The target is LptC from an unclassified Elusimicrobiota bacterium, the periplasmic protein of the ABC transporter that exports lipopolysaccharide.

Target sequence, possibly a single domain: MGLKQYKLLILFLLFILSCNTNSINNVEKTQDNTPSPPEQVLNKFSAYGTKEGKKIWYLTAEKAYVYESKNIALLEKFNVKFFKTDKNTNLPTNQISSVIKSNKGEMDIGKNDFHTIGKTTVITADNEILECEDLKYVDREKKIFTDSSVVITRKDSVIKGKGLEATPDLSSVIVKNNRVEIKK

The starting design is a 69-residue minibinder: SEKERVEAIVEKIAKAAGANGLTIILLEAEADGYTGYVVFIYRELKNDAADDYPGLDKLLKIIRLTAKN

In silico complex, binder last:
């Protein structure tokens, strides 16, 4: 549909520090002639996105396989914290609203999207738990999605279904093909 | 330490970008005894959520910093 265009500003008047690590540089030379090895292999990867200078989410992984030319990072031991929004400022706070965990994931750096690969849990500050086999976060919508089977465990109920659209803190949830079981 | 000084620079960059309504992605990772920092700075474009293809944030700058561990 559209092509992504990247324009790089050549002028570095405000930022004079620019360094490459050896591992970053070495990865770039292998991409054209072999099965797609990563351009960089990194440890203790972290990333965050902001809204008006405040973190919306904070992502960590034990290891990242970066394909910078594709704006993709493949992640191992994937963890994302989402932060509560202050109702007065409409900006993120330092309080965690939910945590997404999976053993594998992929981050699209250009769009700030990510998705888990395999078993995924979301745990909210209200102790609600979502379990599924994959989960996609779309940053422009601020929502999580899956087409897989889901189980949402709440204080007084369990919701099972196939297909989900929700906010990361599970305060707004649509579960497709659902069943609800009342606990107690 | 060098790492603390580089992190202070990164924080100043993020704060300046936020003050100008810009979106930041910061990547941080370790390799070969160094910590690397990559700051992507975007201008957020208005998004008409009804479009089939979302509007693109415009990448303005990539800043790379390195500090010895």
């Amino acid at each position: 549909m559209g092509l992504k265009q990247y324009k790089l500003l050549i002028l570095f008047l405000l930022f004079i520090l620019s360094c490459n690590t050896n591992s970053i540089n070495n990865v770039e030379k292998t991409q054209d002639n072999t099965p797609s090895p990563p351009e960089q292999v990194l440890n203790k990867f972290s990333a965050y996105g902001t809204k008006e200078g405040k973190k919306i989410w904070y992502l960590t992984a034990e290891k990242a396989y970066v394909y910078e030319s594709k704006n993709i990072a493949l992640l191992e031991k994937f963890n994302v914290k989402f932060f509560k929004t202050d109702k007065n400022t409409n900006l993120p706070t330092n309080q965690i609203s939910s945590v997404i965990k999976s053993n594998k994931g992929e981050m699209d750096i250009g769009k700030n999207d990510f998705h888990t690969i395999g078993k995924t849990t979301v745990i909210t500050a209200d102790n609600e738990i979502l379990e599924c086999e994959d989960l996609k976060y779309v940053d422009r919508e601020k929502k999580i999605f899956t087409d897989s089977s889901v189980v949402i465990t709440r204080k007084d109920s369990v919701i099972k279904g196939k297909g989900l659209e929700a906010t990361p803190d599970l305060s707004s949830v649509i579960v497709k093909n659902n069943r609800v079981e009342i606990k107690k | 330490s060098e790492k603390e000084r580089v992190e202070a620079i990164v924080e100043k960059i993020a704060k300046a970008a936020g003050a100008n309504g810009l979106t930041i992605i910061l990547l941080e990772a370790e390799a070969d005894g160094y910590t690397g920092y990559v700051v992507f700075i975007y201008r957020e474009l208005k998004n008409d959520a009804a479009d089939d293809y979302p509007g693109l944030d415009k990448l303005l700058k990539i800043i790379r910093l390195t500090a010895k561990n």

The site centers on the target's largely β-strand stretch from V41 to K51, with M107 to N112 and the loop residues D139 and R140 nearby. All structures and binding outcomes here are computed predictions, not measurements. Changes always refer to binder residues.

## Mutant 1: I24→L, L65→V

I24 sits in the binder's first strand and L65 in its third. The starting design has no reliable placement on the target, so their contacts are unknown. Together, I24→L and L65→V likely disfavor complex formation. The mutant cannot be placed reliably either, which leaves the result unexplained.

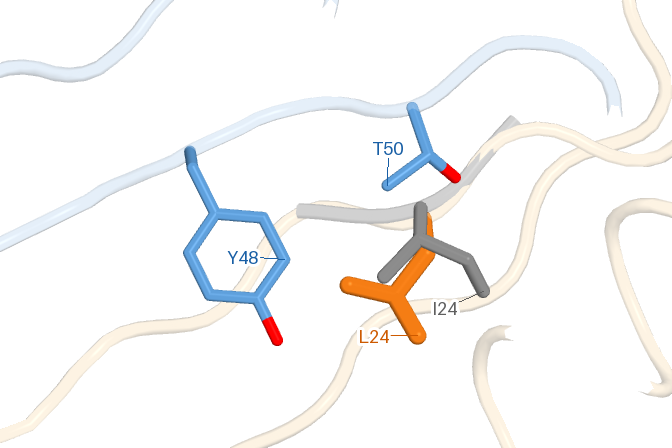
I24→L near target Y48 and T50, with the old binder overlaid on the new pose, the old side chain gray, the new one orange and target residues blue. Here and below, any dashes link polar atoms that lie close in one sampled model; the text counts only contacts that most of the models share.

## Mutant 2: E30→R, D32→H

These changes remove acidic side chains, with no known partners, from the first strand and the following loop. The mutant is predicted to underperform the starting design in binding the target. Its placement also remains uncertain, and the start stays the current lead.

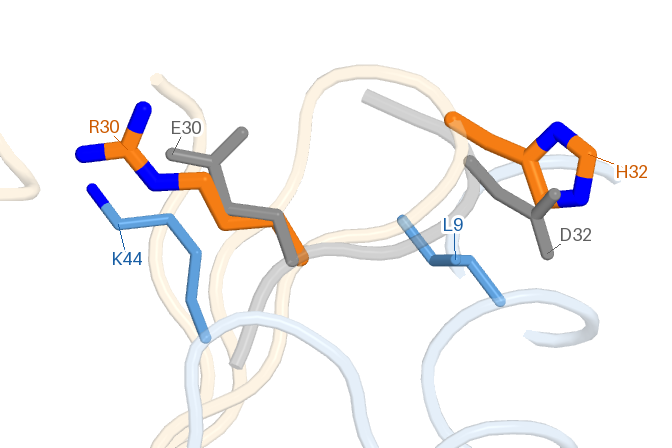
E30→R and D32→H with target L9 and K44, the old binder overlaid on the new pose.

## Mutant 3: L56→G, D57→R

Binder L56 lies in a loop and D57 in the third strand, neither with defined contacts. In the prediction, this mutant looks like an improvement. Binder R57 forms a salt bridge with target D139 and a hydrogen bond to the backbone of target K111, while G56 grazes target R140. Reversing the charge beside an aspartate plausibly helps, despite the nearby positive charge of target K142, though glycine may contribute too. Both changes carry forward.

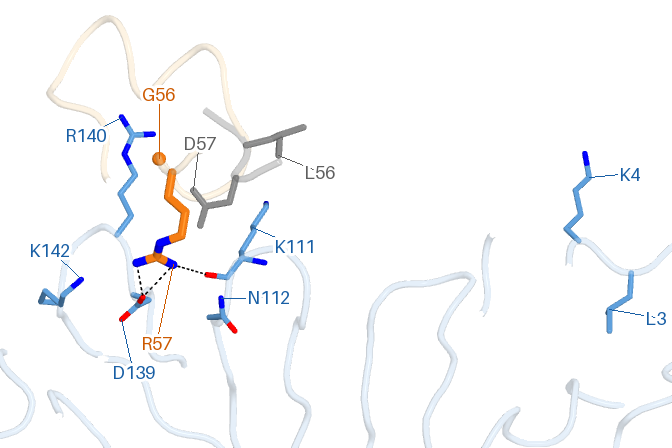
L56→G and D57→R with target residues including K111, N112, D139, R140 and K142.

## Mutant 4: I25→T, A29→G

In the first strand, I25 rests against target N112, and A29 against target L42 and F45. With both changes, the binder's modelled hold on the target is far stronger.

Binder T25 now hydrogen-bonds to target N112, and G29 only brushes target L42 through F45. The binder shifts, bringing its T23, I24 and L27 against target T50, Y48 and I109, respectively. Its R57 is no longer close to target K142, although E30 loses a salt bridge to target K44 and R64 leaves target L13. A polar partner for the asparagine and less bulk at position 29 may together let the strand seat better. This mutant becomes the current lead.

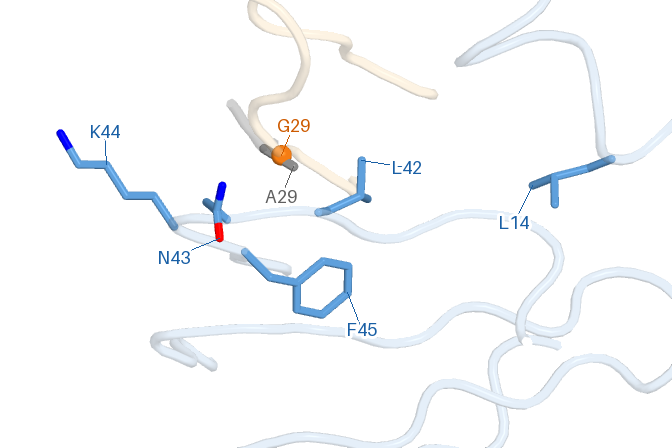
A29→G with target L14 and L42 through F45.

## Mutant 5: I24→L, T25→S

Binder I24 packs against target Y48 and T50, and T25 hydrogen-bonds to target N112. The changes are expected to weaken binding. Binder L24 keeps the backbone bonds and the contact with target Y48, but neither it nor binder T23 now packs against target T50. Serine also loses the hydrogen bond. Both original residues are β-branched, a shape that favors strands and may keep this segment aligned.

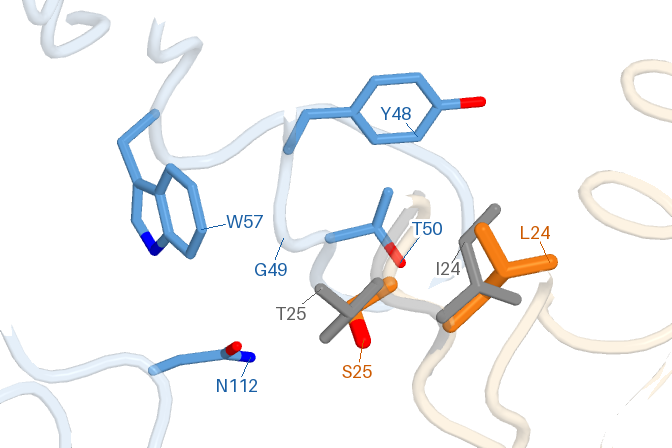
I24→L and T25→S with target Y48, G49, T50, W57 and N112.

## Mutant 6: E28→D, Y37→Q

Binder E28 pairs through its backbone with target S46, while Y37, in the second strand, has no lasting target contact. The predicted outcome is a large loss of binding. The pose moves, but D28 keeps the pairing and Q37 still has no steady partner, so the contacts offer no explanation. Aspartate's poor fit to β-strands, or a role for the tyrosine within the binder's fold, could be responsible.

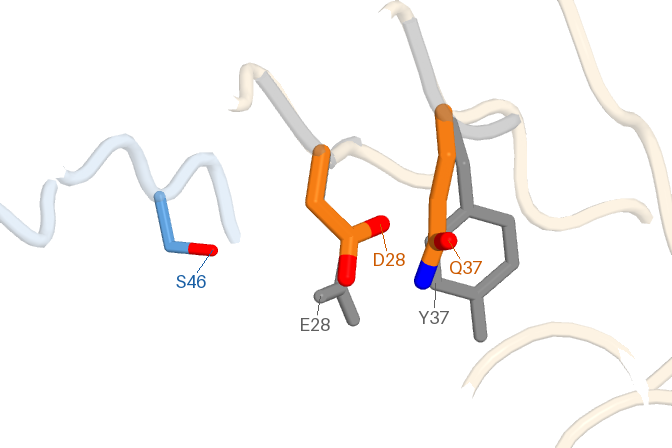
E28→D and Y37→Q with target S46.

## Mutant 7: L26→R, Y37→E

Binder L26 packs against target Y48 and pairs with its backbone, whereas Y37 has no steady partner. These changes likely leave complex formation about the same. Binder R26 preserves both interactions and adds a hydrogen bond to target S46, and E37 skims target F12. Arginine's long aliphatic stem seems able to stand in for leucine. The current lead stays.

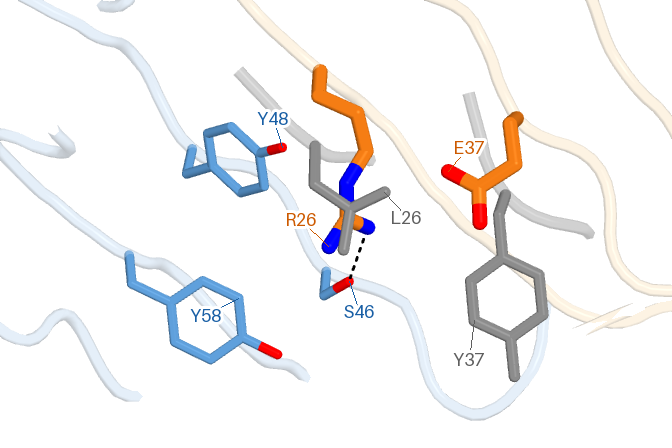
L26→R and Y37→E with target S46, Y48 and Y58.

## Mutant 8: T25→S, R57→N

Binder T25 bonds to target N112, and R57 to target D139 and the K111 backbone. This mutant is predicted to bind far less well than the current lead. Binder S25 makes only glancing contacts, and N57 makes no steady ones. Losing polar links to neighboring parts of the target at once probably accounts for the large drop.

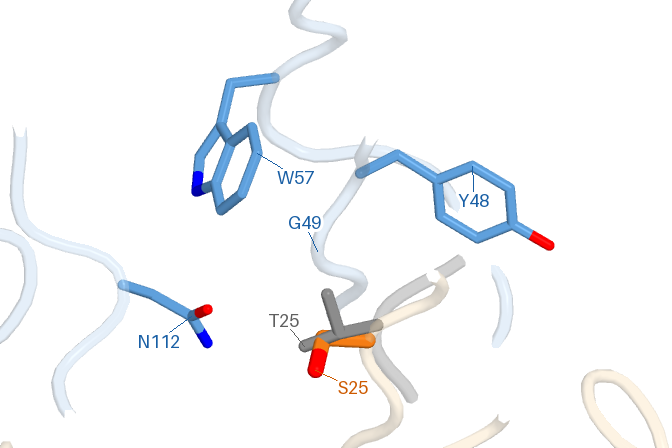
T25→S with target Y48, G49, W57 and N112.

## Mutant 9: D32→K, G56→W

Both positions are in binder loops, where D32 has no stable target contact and G56 lightly touches target R140. Computationally, this mutant looks like a big step backward. Binder K32 finds no partner, and W56 lies against target R140, which loses its salt bridge to binder D51 as the pose shifts. The bulky ring may disrupt that charge pair, though the charge reversal at position 32 could also matter.

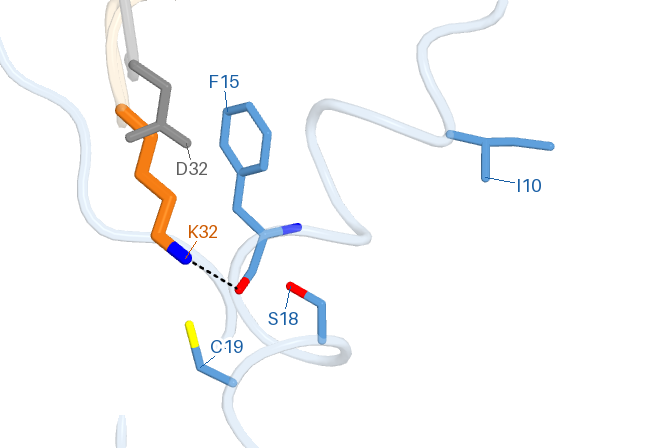
D32→K with target I10, F15, S18 and C19.

## Mutant 10: T25→S, N47→D

Binder T25 hydrogen-bonds to target N112, and loop residue N47 just reaches target R140. In this mutant, the predicted hold on the target is weaker. Binder D47 gains no salt bridge, S25 loses the hydrogen bond, and T23 slips off target T50. Every mutant carrying S25 fares worse, suggesting that threonine's methyl group helps orient its hydroxyl, although the change is never tested alone.

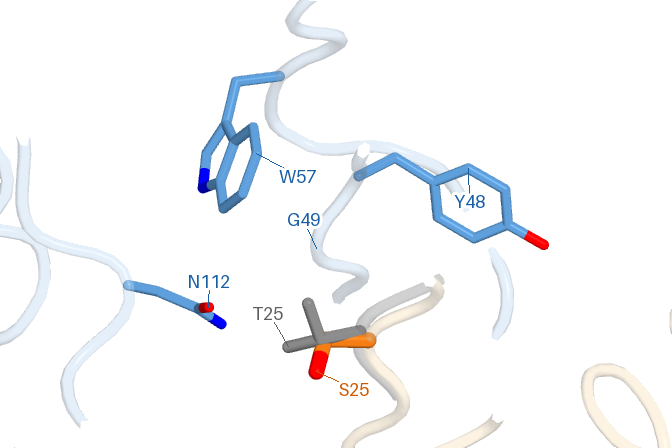
T25→S beside target Y48, G49, W57 and N112.

## Mutant 11: V10→E, R57→Q

V10, in the binder's first helix, grazes target Y48, while R57 engages target K111 and D139. The pair of changes is expected to reduce binding. Binder E10 gains a hydrogen bond to target Y48, but Q57 merely brushes target N112. The new bond apparently cannot make up for the arginine's lost interactions.

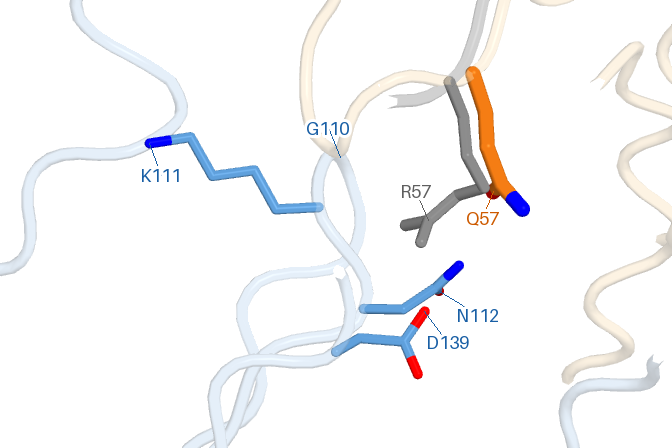
R57→Q with target G110, K111, N112 and D139.

## Mutant 12: G18→A, P54→Y

Binder G18, in the first helix, lightly contacts target E52 and G53, and loop residue P54 does the same with target G110 and K111. The computed outcome is no real change in binding. Binder A18 and Y54 settle against target E52 and G110, respectively, and binder Y53 hydrogen-bonds to target N71. Target R140 trades its salt bridge from binder D51 to D52. The added contacts bring no clear benefit, and neither change is kept.

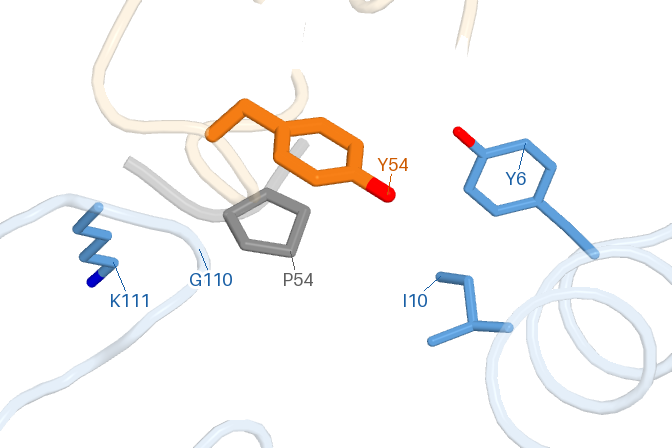
P54→Y with target Y6, I10, G110 and K111.

## Mutant 13: N47→Q, R57→K

Binder N47 skims target R140, and R57 links target D139 and the K111 backbone. These conservative changes likely disfavor complex formation. Binder Q47 behaves much like the asparagine, while K57 keeps the backbone hydrogen bond but loses the salt bridge. Positive charge alone seems insufficient: arginine's longer reach and broad guanidinium group may be needed to engage both partners.

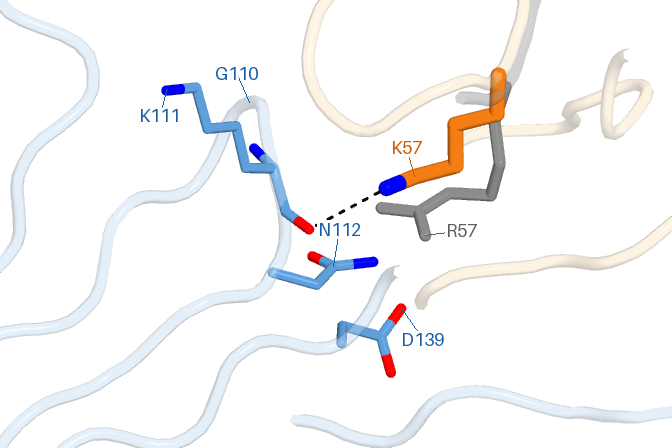
R57→K with target G110, K111, N112 and D139.

## Mutant 14: T23→D, F40→R

Binder T23, in the first strand, rests on target T50, and F40, in the second, on target I109. The binder carrying both changes is predicted to outperform the current lead.

Both new side chains keep that packing, and D23 adds a hydrogen bond to the backbone of target E52. As the pose adjusts, binder E44 forms a salt bridge with target K51, and L27 exchanges target A47 for M107. The added polar links at this end of the target strand may explain the gain, but neither change can be credited alone. Both carry forward.

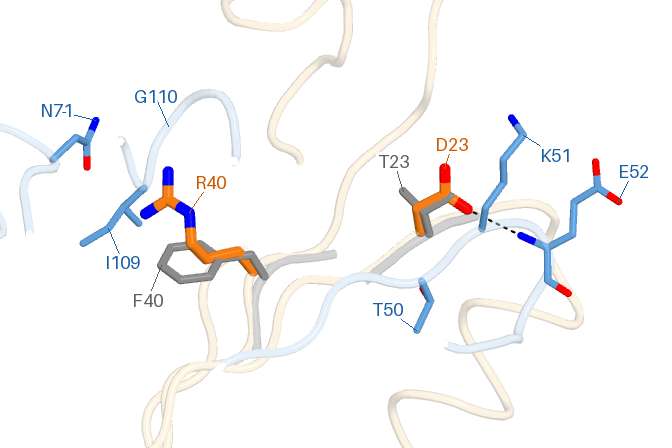
T23→D and F40→R with target T50, K51, E52, N71, I109 and G110.

## Mutant 15: G29→W, R64→L

Binder G29 sits lightly against target L42 through F45, and R64, in the third strand, forms a salt bridge with target E68. As modelled, this mutant looks like a step backward. Binder W29 and L64 pack against target L42 and F12, respectively. In the shifted pose, binder E30 regains its salt bridge to target K44, but L27 and R40 leave target M107 and I109, and binder K46 nears the like-charged target K51. Both the added bulk and the lost bridge to target E68 could contribute.

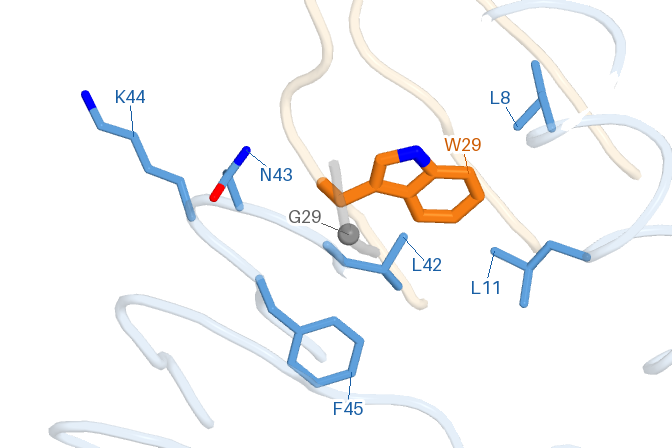
G29→W with target L8, L11 and L42 through F45.

## Mutant 16: Y34→L, V38→M

Neither of these second-strand residues contacts the target consistently. With both replaced, the binder's predicted hold is essentially unchanged. Binder M38 reaches target E68 while L27 loses target M107, perhaps an even trade. The current lead is retained.

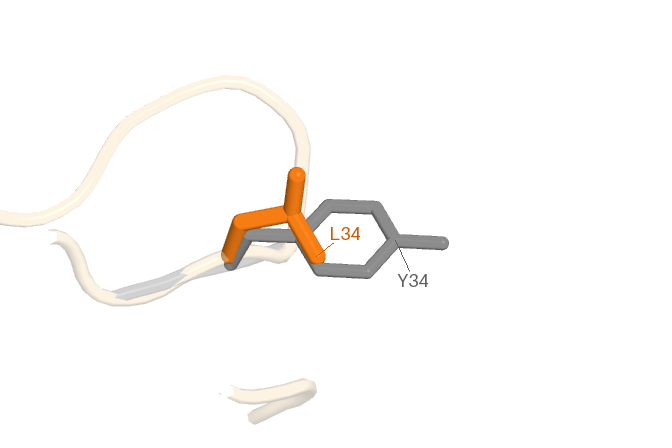
Y34→L, with the old binder overlaid on the new pose and no target residue close enough to draw.

## Mutant 17: D23→Q, E30→F

Binder D23 packs against target T50 and bonds to the target's E52 backbone. Binder E30 pairs with the backbone of target N43 and leans on target K44. The changes are expected to weaken binding. Binder Q23 loses the hydrogen bond and only grazes target T50, while F30 keeps its pairing and packs against target N43 instead. Binder L27 regains target A47, but E44 loses its bridge to target K51. Undoing the polar links seen in mutant 14 is a plausible cause.

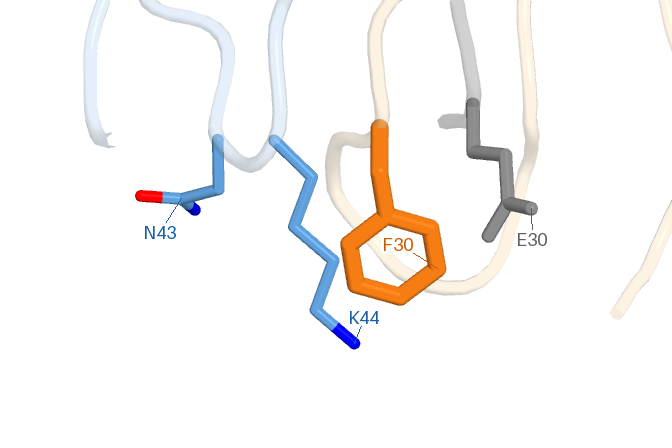
E30→F with target N43 and K44.

## What the target wants

The best design overall is mutant 14, predicted to bind far better than the start, with a confidently modelled interface. It carries T23→D, I25→T, A29→G, F40→R, L56→G and D57→R.

Final sequence: SEKERVEAIVEKIAKAAGANGLDITLLEGEADGYTGYVVRIYRELKNDAADDYPGGRKLLKIIRLTAKN

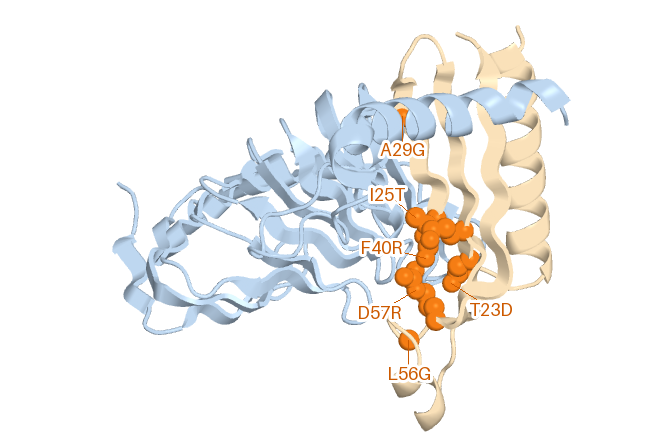
The final complex, with the target pale blue, the binder pale orange and side chains that differ from the start as orange spheres.

The predictions favor a binder strand that pairs with the target's, with binder I24, L26, E28 and E30 bonding backbone to backbone with target T50, Y48, S46 and N43. Along that strand, they favor aspartate at 23 for the target's E52 backbone, β-branched isoleucine at 24, threonine at 25 for target N112, and glycine at 29. Leucine or arginine at 26 can cover target Y48, and hydrophobic L27 meets target F45 and M107.

Beyond the strand, the best-supported preference is arginine at 57, spanning target D139 and the K111 backbone. Binder R40 rests on target I109, and binder E44, D51 and R64 form salt bridges with target K51, R140 and E68, respectively.

The predictions argue against serine at 25, against lysine, glutamine or asparagine at 57, against tryptophan at 29 or 56, and possibly against aspartate at 28. Because every mutant combines two changes, each preference at a single position remains an inference.